# Nanobody substitutions against a DUF3055 family protein

Target, a DUF3055 family protein from Bacillales: MEKYIVLTNKDTFQTVLENEGLEPVETYHFYFFDKLKSKYTIAKVLDDSIKIQLFEEYEGKEYVNHIGVKFFETFGTIEAAREELNEIVKASGNSEDSQHSKLVKSEDVAV

Starting nanobody, numbered sequentially like the target: QVQLVESGGGVVQPGRSLRLSCAASGFTLSSARMGWYRQAPGKQRELVAYINGMLGTIRYADSVKGRFTISRDNSKNTMYLQMNSLKPEDTAVYYCARVGSNMIDAEYWGQGTQVTVSS

Modelled complex:
């Protein structure tokens, strides 16, 4: 049974993509008004027991988290993960601003 | 512009209940990924409850499972957190947020509402 999750990298939220229990498969760059705002990596979960390291910044402080797979929406197919990624980027701005955004598949996974 | 306004916090005795509300504007709450988070003094913010409006996924922190219930009223564009059997450990500022790619990645935050459970 395949299991995919969507990982995010942006200025205030960085996910460590190097993890033996994850296989990065596809990476997308999200632009808003032609500025890169975030990167999304669809990764296959190889081991459900892993912890995923991430860094987030708020209130002038940086926090390190180690979170389990249960804190991600999981998908049985890569197609389902791609569909959810489109929904995620649709919701990341105001509804009027969606026409000024685009999601571009990277030629390099995890980059 | 996206706005989230929490209400319903207060001071209650252990074992009592509170219901928090989160009024959303600038987006349709029923199709969004939403969460309740809390931050106790000196602690990191932690997820309390999560709902994915499109997929129907609901998740709770282990510490509140069975006691707290997340719900929404789509006609009012409002999300709720029903908090039963409150404990002193539940004392915190509670925030609603619109969630990004995972349940830790919140994009828009409300101002917070204080919940104090005192003996």
């Amino acid at each position: 049974m395949e299991k995919y999750i969507v990982l995010t990298n942006k200025d205030t939220f960085q996910t460590v993509l190097e993890n033996e229990g994850l296989e990065p498969v596809e990476t997308y760059h999200f632009y808003f008004f032609d500025k890169l705002k975030s990167k999304y990596t669809i990764a296959k979960v190889l081991d459900d027991s892993i912890k995923i390291q991430l860094f987030e910044e708020y209130e002038g402080k940086e926090y390190v988290n180690h979170i389990g797979v249960k804190f991600f929406e999981t998908f049985g197919t890569i197609e389902a993960a791609r569909e959810e990624l489109n929904e995620i980027v649709k919701a990341s701005g105001n509804s009027e601003d969606s026409q000024h955004s685009k999601l571009v598949k990277s030629e390099d996974v995890a980059v | 512009q996206v706005q989230l306004v929490e209400s319903g916090g207060g001071v209650v005795q252990p074992g009592r209940s509170l219901r928090l509300s989160c009024a959303a504007s600038g987006f349709t709450l029923s199709s969004a990924r939403m969460g309740w988070y809390r931050q106790a003094p000196g602690k990191q913010r932690e997820l309390v409850a999560y709902i994915n409006g499109m997929l129907g996924t609901i998740r709770y922190a282990d510490s509140v499972k069975g006691r707290f219930t997340i719900s929404r009223d789509n006609s009012k564009n409002t999300m709720y957190l029903q908090m039963n059997s409150l404990k002193p450990e539940d004392t915190a500022v509670y925030y609603c947020a619109r969630v990004g790619s995972n349940m830790i990645d919140a994009e828009y935050w409300g101002q917070g509402t204080q919940v104090t459970v005192s003996s």

All structures and binding changes were computational predictions, and none was confirmed by measurement.

## Thr57Asn

After Thr57Asn in the nanobody's CDR2, predicted affinity was lower than that of the starting design, which remained the baseline. Thr57 had hydrogen-bonded to and packed against target Glu73. The candidate could not be placed reliably, leaving it unknown whether the longer amide could do the same.

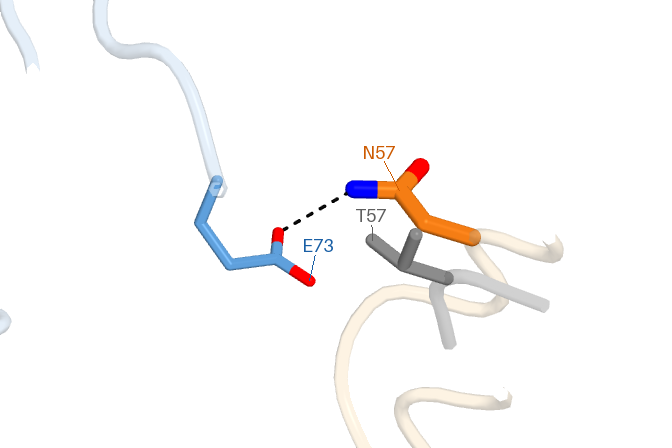
Thr57Asn beside target Glu73, with the old side chain in gray, the new one in orange and target residues in blue. Each close-up shows one of several predicted models, with close polar atoms joined by dashes; only those that persist from model to model count as bonds in the text.

## Ser101Ala

The computed effect of Ser101Ala in CDR3 was a large improvement in binding, and this candidate became the baseline. Serine had hydrogen-bonded to target Thr8 and rested against Tyr40. Alanine gave up the bond, kept Tyr40 and added target Val6, suggesting that this spot suited a small nonpolar group better than a hydroxyl.

Elsewhere, binder Val2 met target Gly93 and Asn94, and binder Gly26 formed a backbone hydrogen bond with target Ser95. Binder Tyr108 lost its bond to the backbone of target Ser92.

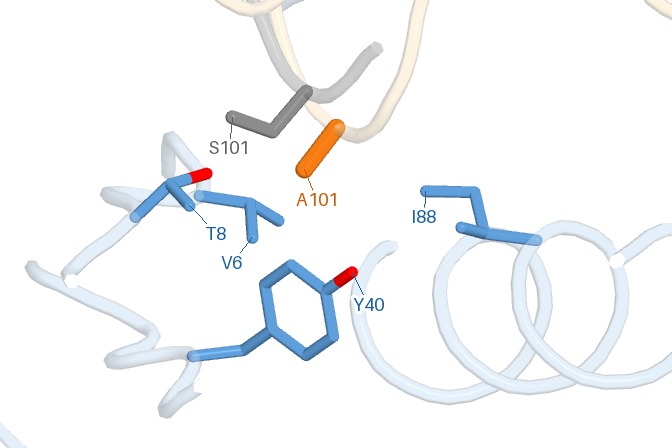
Ser101Ala among target Val6, Thr8, Tyr40 and Ile88.

## Met103Leu

Met103Leu in CDR3 left predicted affinity greatly diminished versus the baseline. Met103 had engaged target Phe71 through both packing and a backbone-to-backbone hydrogen bond. No dependable binding geometry emerged with leucine, whose shorter, branched side chain may have fitted the aromatic surface less readily than flexible methionine.

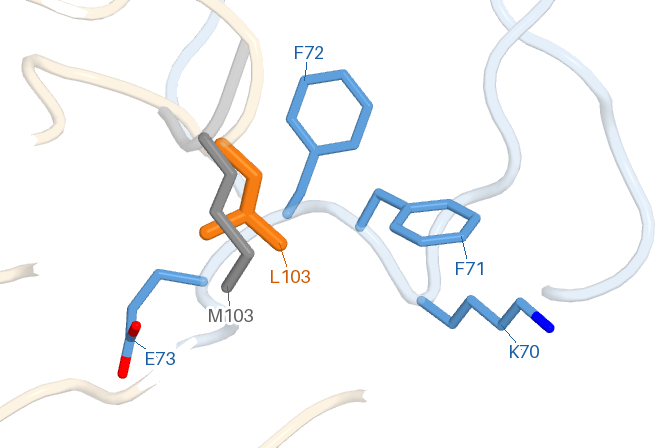
Met103Leu alongside target Lys70, Phe71, Phe72 and Glu73.

## Thr57Val

Introduced into the baseline, Thr57Val loosened modelled binding. Valine lost the hydrogen bond to target Glu73 and only grazed that residue, although binder Asn52 gained packing against it. Valine resembles threonine in shape but lacks its hydroxyl. Together with the asparagine result, this suggested a need for a precisely placed hydrogen-bond donor.

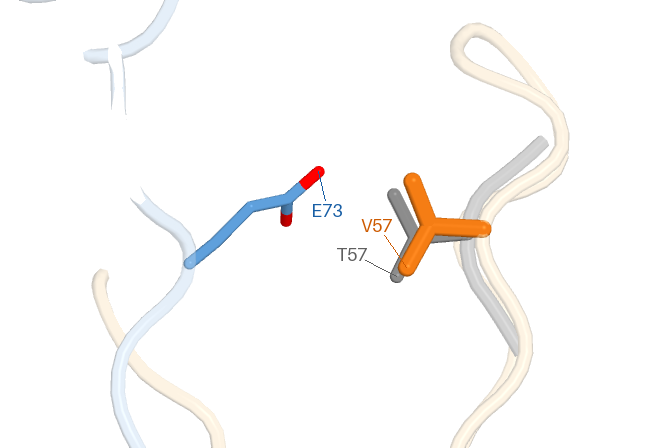
Thr57Val next to target Glu73.

## Ala101Val

The Ala101Val candidate was predicted to lose much of the baseline's affinity. Valine retained target Val6 and Tyr40 and also reached Leu85 and Ile88. Meanwhile, binder Ile104 exchanged target Phe71 for Phe72, and binder Gln44 gained packing against target Asn65. The added bulk may have displaced CDR3, so that wider contact at one position cost a better fit along the loop.

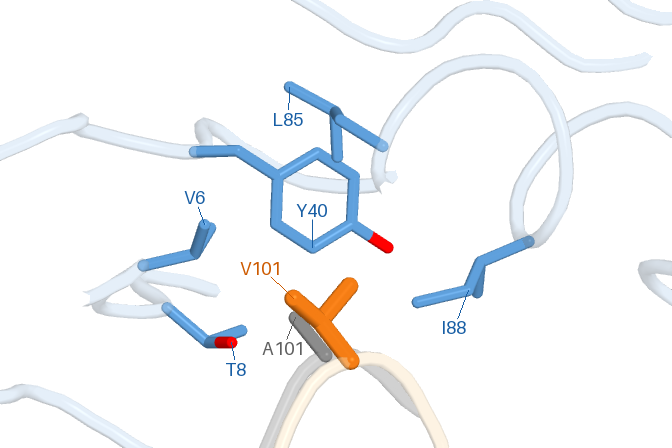
Ala101Val with target Val6, Tyr40, Leu85 and Ile88.

## Asn102Ser

After Asn102Ser in CDR3, computed affinity was far below the baseline. Serine stayed against target Phe72 but lost asparagine's hydrogen bonds to Thr8 and the Val6 backbone, plausibly because it was too short. Binder Val2 and Gly26 also lost their contacts with the target's Gly93–Ser95 loop.

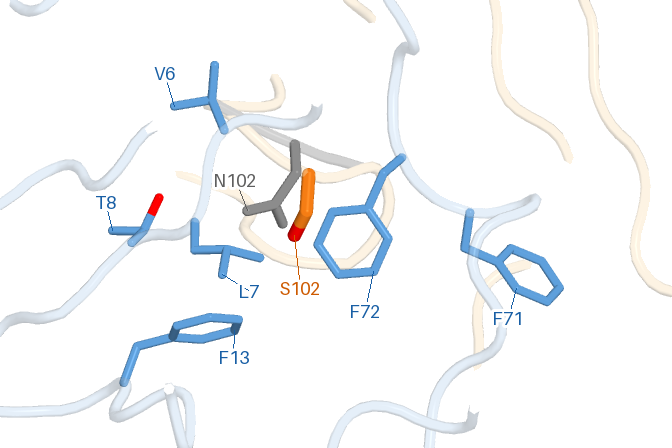
Asn102Ser near target Val6, Thr8, Phe13 and Phe72.

## Asp105Glu

Judged against the baseline, the predicted effect of Asp105Glu in CDR3 was a large reduction in binding. Aspartate had formed a salt bridge with target Lys10, hydrogen-bonded to Thr8 and packed against Thr8 and Phe13. The glutamate complex was too uncertain to interpret. Since the charge was conserved, the extra methylene was the likely difficulty.

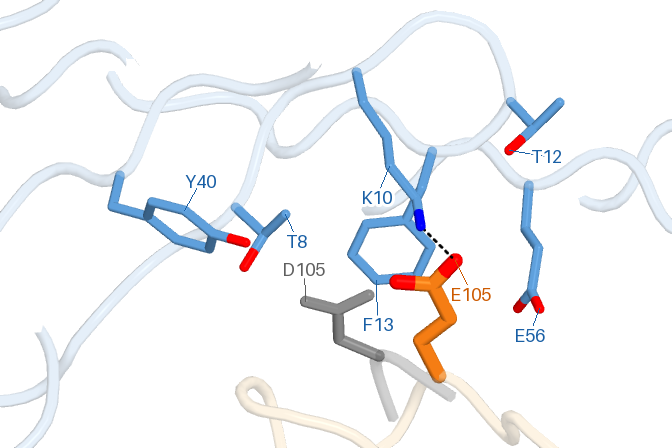
Asp105Glu with target Thr8, Lys10 and Phe13.

## Ile104Arg

Ile104Arg in CDR3 left modelled affinity sharply diminished versus the baseline. Isoleucine had occupied a hydrophobic patch formed by target Phe13, Leu54, Ile67 and Phe71. The arginine candidate found no convincing placement, consistent with the cost of burying a long, charged side chain among nonpolar groups.

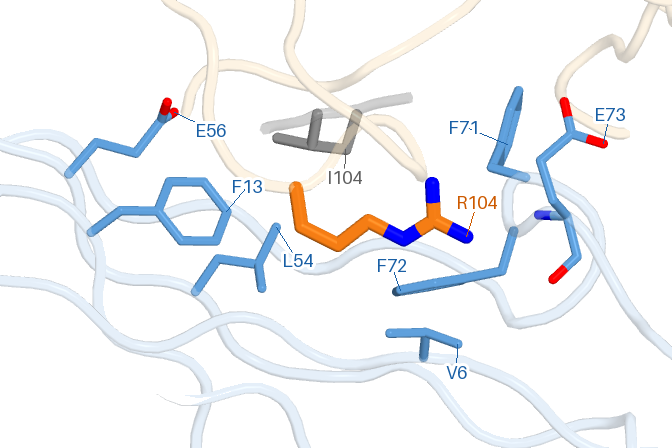
Ile104Arg among target Phe13, Leu54, Glu56 and Phe71.

## Gly100Asp

Built into the baseline's CDR3, Gly100Asp greatly weakened predicted binding. Glycine had only brushed target Ile88, and aspartate's contacts could not be assigned reliably, so contacts did not explain the loss. The loop may have needed glycine's flexibility or lacked room for a carboxylate.

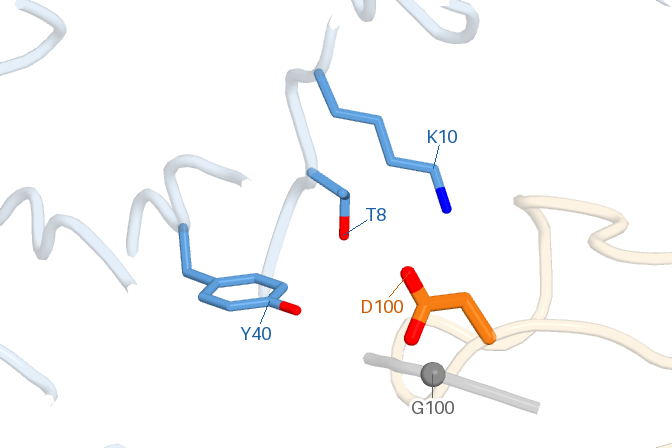
Gly100Asp near target Thr8, Lys10 and Tyr40.

## Met103Phe

The Met103Phe candidate was expected to bind far more weakly than the baseline. Its modelled complex was too doubtful to show whether methionine's packing and backbone bond with target Phe71 survived. With both leucine and phenylalanine disfavored, hydrophobicity alone appeared insufficient, and an unbranched, flexible chain probably mattered.

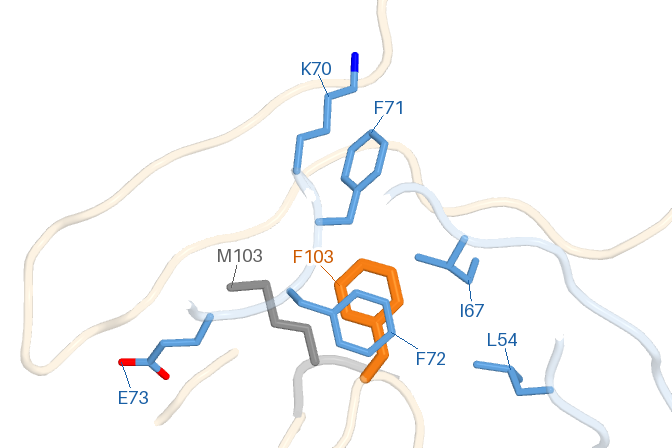
Met103Phe beside target Leu54, Ile67, Phe71 and Phe72.

## Asn102Leu

After Asn102Leu, predicted affinity fell far below the baseline, and no reliable arrangement of the complex emerged. Leucine approximates asparagine in size, but its side chain cannot hydrogen-bond to target Thr8 or the Val6 backbone. Filling the space beside target Phe72 apparently did not replace the polar amide.

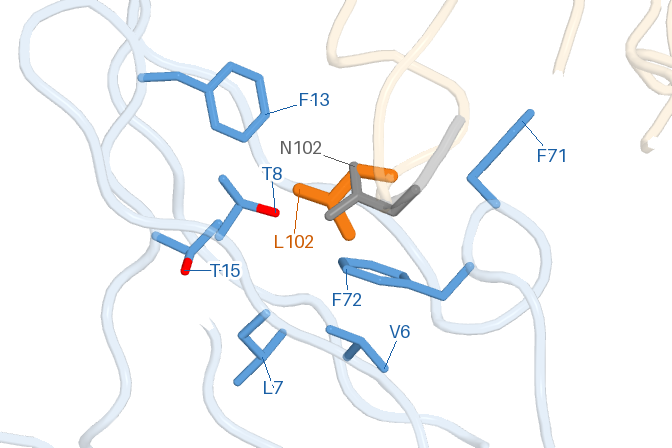
Asn102Leu with target Val6, Thr8, Phe13 and Phe72.

## Met54Lys

The modelled effect of Met54Lys in CDR2 was an improvement in binding, and the substitution joined Ala101 in the baseline. Methionine had made no persistent target contact, whereas lysine lightly touched target Glu87. Attraction to the acidic helix bearing Glu84 and Glu87 was a plausible explanation.

Binder Asn52 and Met103 also gained packing against target Glu73 and Phe72, respectively, while binder Asn102 lost its hydrogen bond to target Thr8.

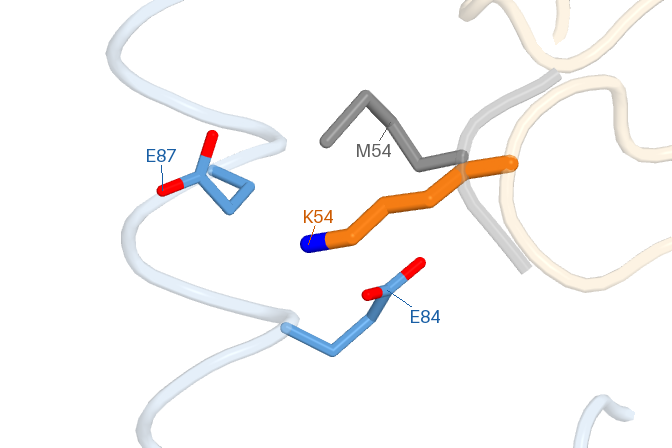
Met54Lys near target Glu84 and Glu87.

## Asn102Ser in the Lys54 background

Asn102Ser left computed affinity greatly diminished versus the updated baseline. Serine kept target Phe72 but lost the bond to the Val6 backbone. Binder Tyr108 regained its bond to the backbone of target Ser92, yet binder Val2 and Gly26 parted from target Gly93 and Ser95, suggesting an effect that spread beyond CDR3.

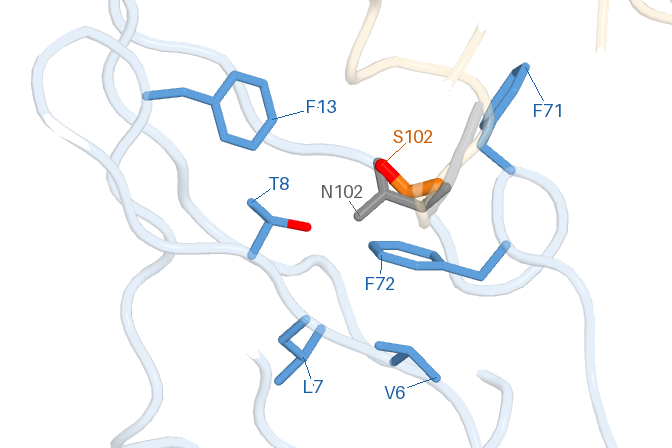
Asn102Ser among target Val6, Thr8, Phe13 and Phe72.

## Val99Ala

Introduced into CDR3, Val99Ala tightened predicted binding and was carried into the baseline. Neither residue contacted the target steadily, so the benefit was presumably indirect, perhaps through the seating of the loop.

Binder Leu55 gained packing against target Glu73, binder Arg59 bonded to the backbone of target Lys70, and binder Asn102 met target Phe13. In exchange, binder Tyr50 lost packing against target Glu73, and binder Asn102 and Asp105 lost their respective hydrogen bonds to target Val6 and Thr8.

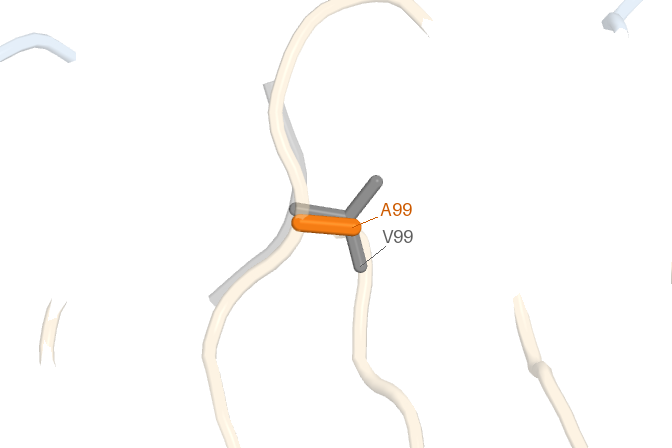
Val99Ala, with no target residue close enough to be drawn.

## Asn102Ser in the Ala99 background

The Asn102Ser candidate was predicted to lose affinity against this baseline too, though less severely than before. Serine retained target Phe72 but not Phe13. Binder Arg98 lost its bonds to the backbone of target Ala91 and Gly93, and binder Val2 left target Asn94, while binder Tyr50 regained packing against target Glu73. Asparagine was thus preferred even without its earlier hydrogen bonds to the target, suggesting that its reach also mattered.

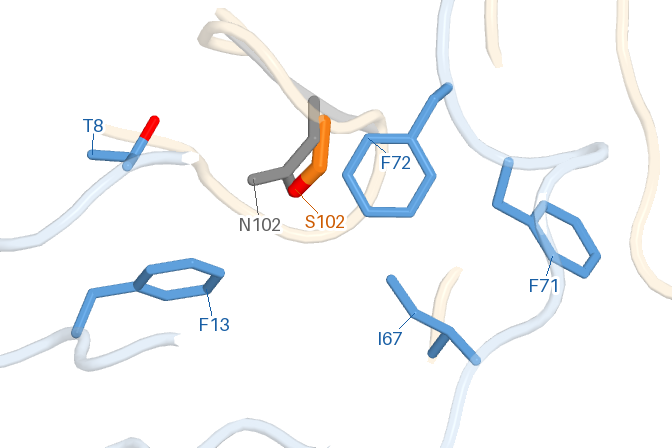
Asn102Ser beside target Thr8, Phe13, Phe71 and Phe72.

## Asp105His

After Asp105His, modelled affinity was much lower than the baseline's. Histidine lay against target Lys10 and Phe13, but the salt bridge to Lys10 disappeared. Binder Ile104 lost target Phe13, and binder Val2 and Arg98 lost contacts with target Asn94 and Gly93.

A hydrogen bond from binder Gln44 to target Asn65 and a salt bridge from binder Arg45 to target Glu56 did not compensate. Taken with the glutamate result, this implied a need for both negative charge and a short side chain.

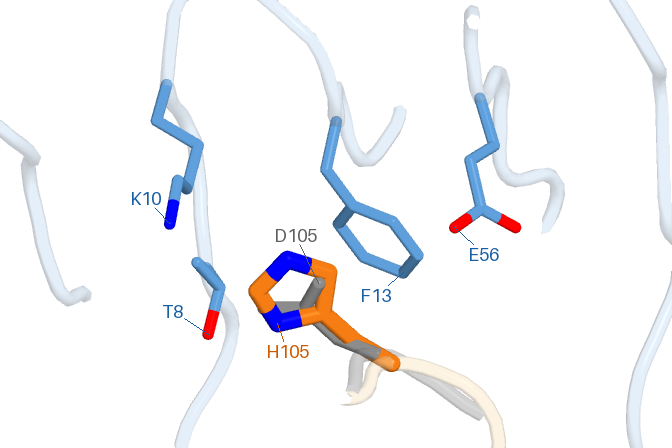
Asp105His with target Thr8, Lys10, Phe13 and Glu56.

## Arg59Gln

The predicted effect of Arg59Gln in CDR2 was a reduction in binding, so the baseline stood. Glutamine preserved the bond to the backbone of target Lys70 and added packing against Phe71. Binder Tyr50, Asn102 and Asp105 recovered the contacts lost with Val99Ala, whereas binder Val2, Leu55 and Arg98 lost contacts with target Asn94, Glu73 and Gly93, respectively. These mixed changes offered no clear explanation.

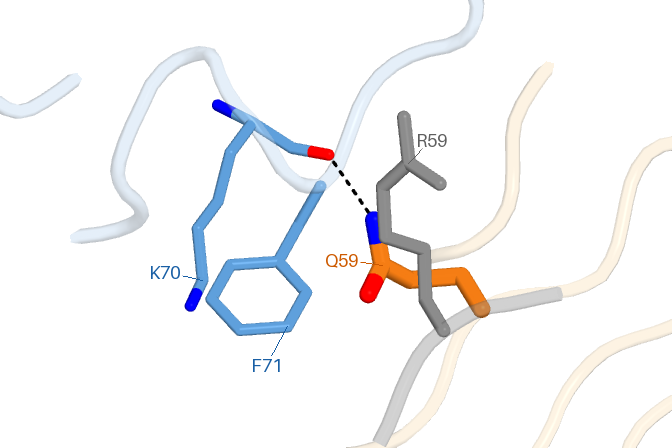
Arg59Gln next to target Lys70 and Phe71.

## Met54Lys, Val99Ala and Ser101Ala combined

The best design carried Met54Lys, Val99Ala and Ser101Ala and was predicted to bind far better than the starting nanobody. Its interface was modelled with confidence and included salt bridges from binder Lys54 and Glu107 to target Glu87 and Lys37, respectively.

Final sequence: QVQLVESGGGVVQPGRSLRLSCAASGFTLSSARMGWYRQAPGKQRELVAYINGKLGTIRYADSVKGRFTISRDNSKNTMYLQMNSLKPEDTAVYYCARAGANMIDAEYWGQGTQVTVSS

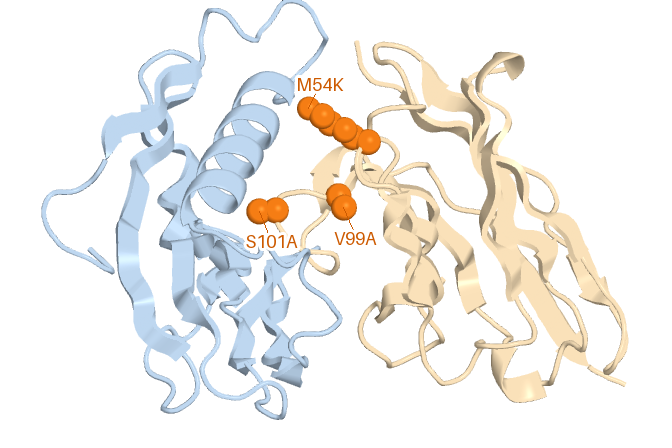
The final complex, with the target in pale blue, the binder in pale orange and the Met54Lys, Val99Ala and Ser101Ala side chains as orange spheres.

## What the predictions favored

The predictions favored a closely fitted CDR3. Small, nonpolar Ala101 suited target Val6 and Tyr40, the Asn102 amide lay beside target Phe13 and Phe72, and flexible Met103 engaged target Phe71. Hydrophobic Ile104 occupied the target's nonpolar patch, while short, acidic Asp105 paired with target Lys10. Small residues were also preferred at binder positions 99 and 100, despite little direct contact.

In CDR2, the models favored Lys54 near the acidic helix, arginine over glutamine at position 59, and the Thr57 hydroxyl, which joined binder Tyr50 and Asn52 in bonding to target Glu73. Salt bridges from binder Arg33 and Asp62 to target Glu84 and Lys70 also featured but were not varied.

The changes to avoid, by these predictions, were added charge at binder position 100 or 104, extra bulk at 101, a shorter or nonpolar residue at 102, branching or a ring at 103, a longer or uncharged residue at 105, and loss of the hydroxyl at 57.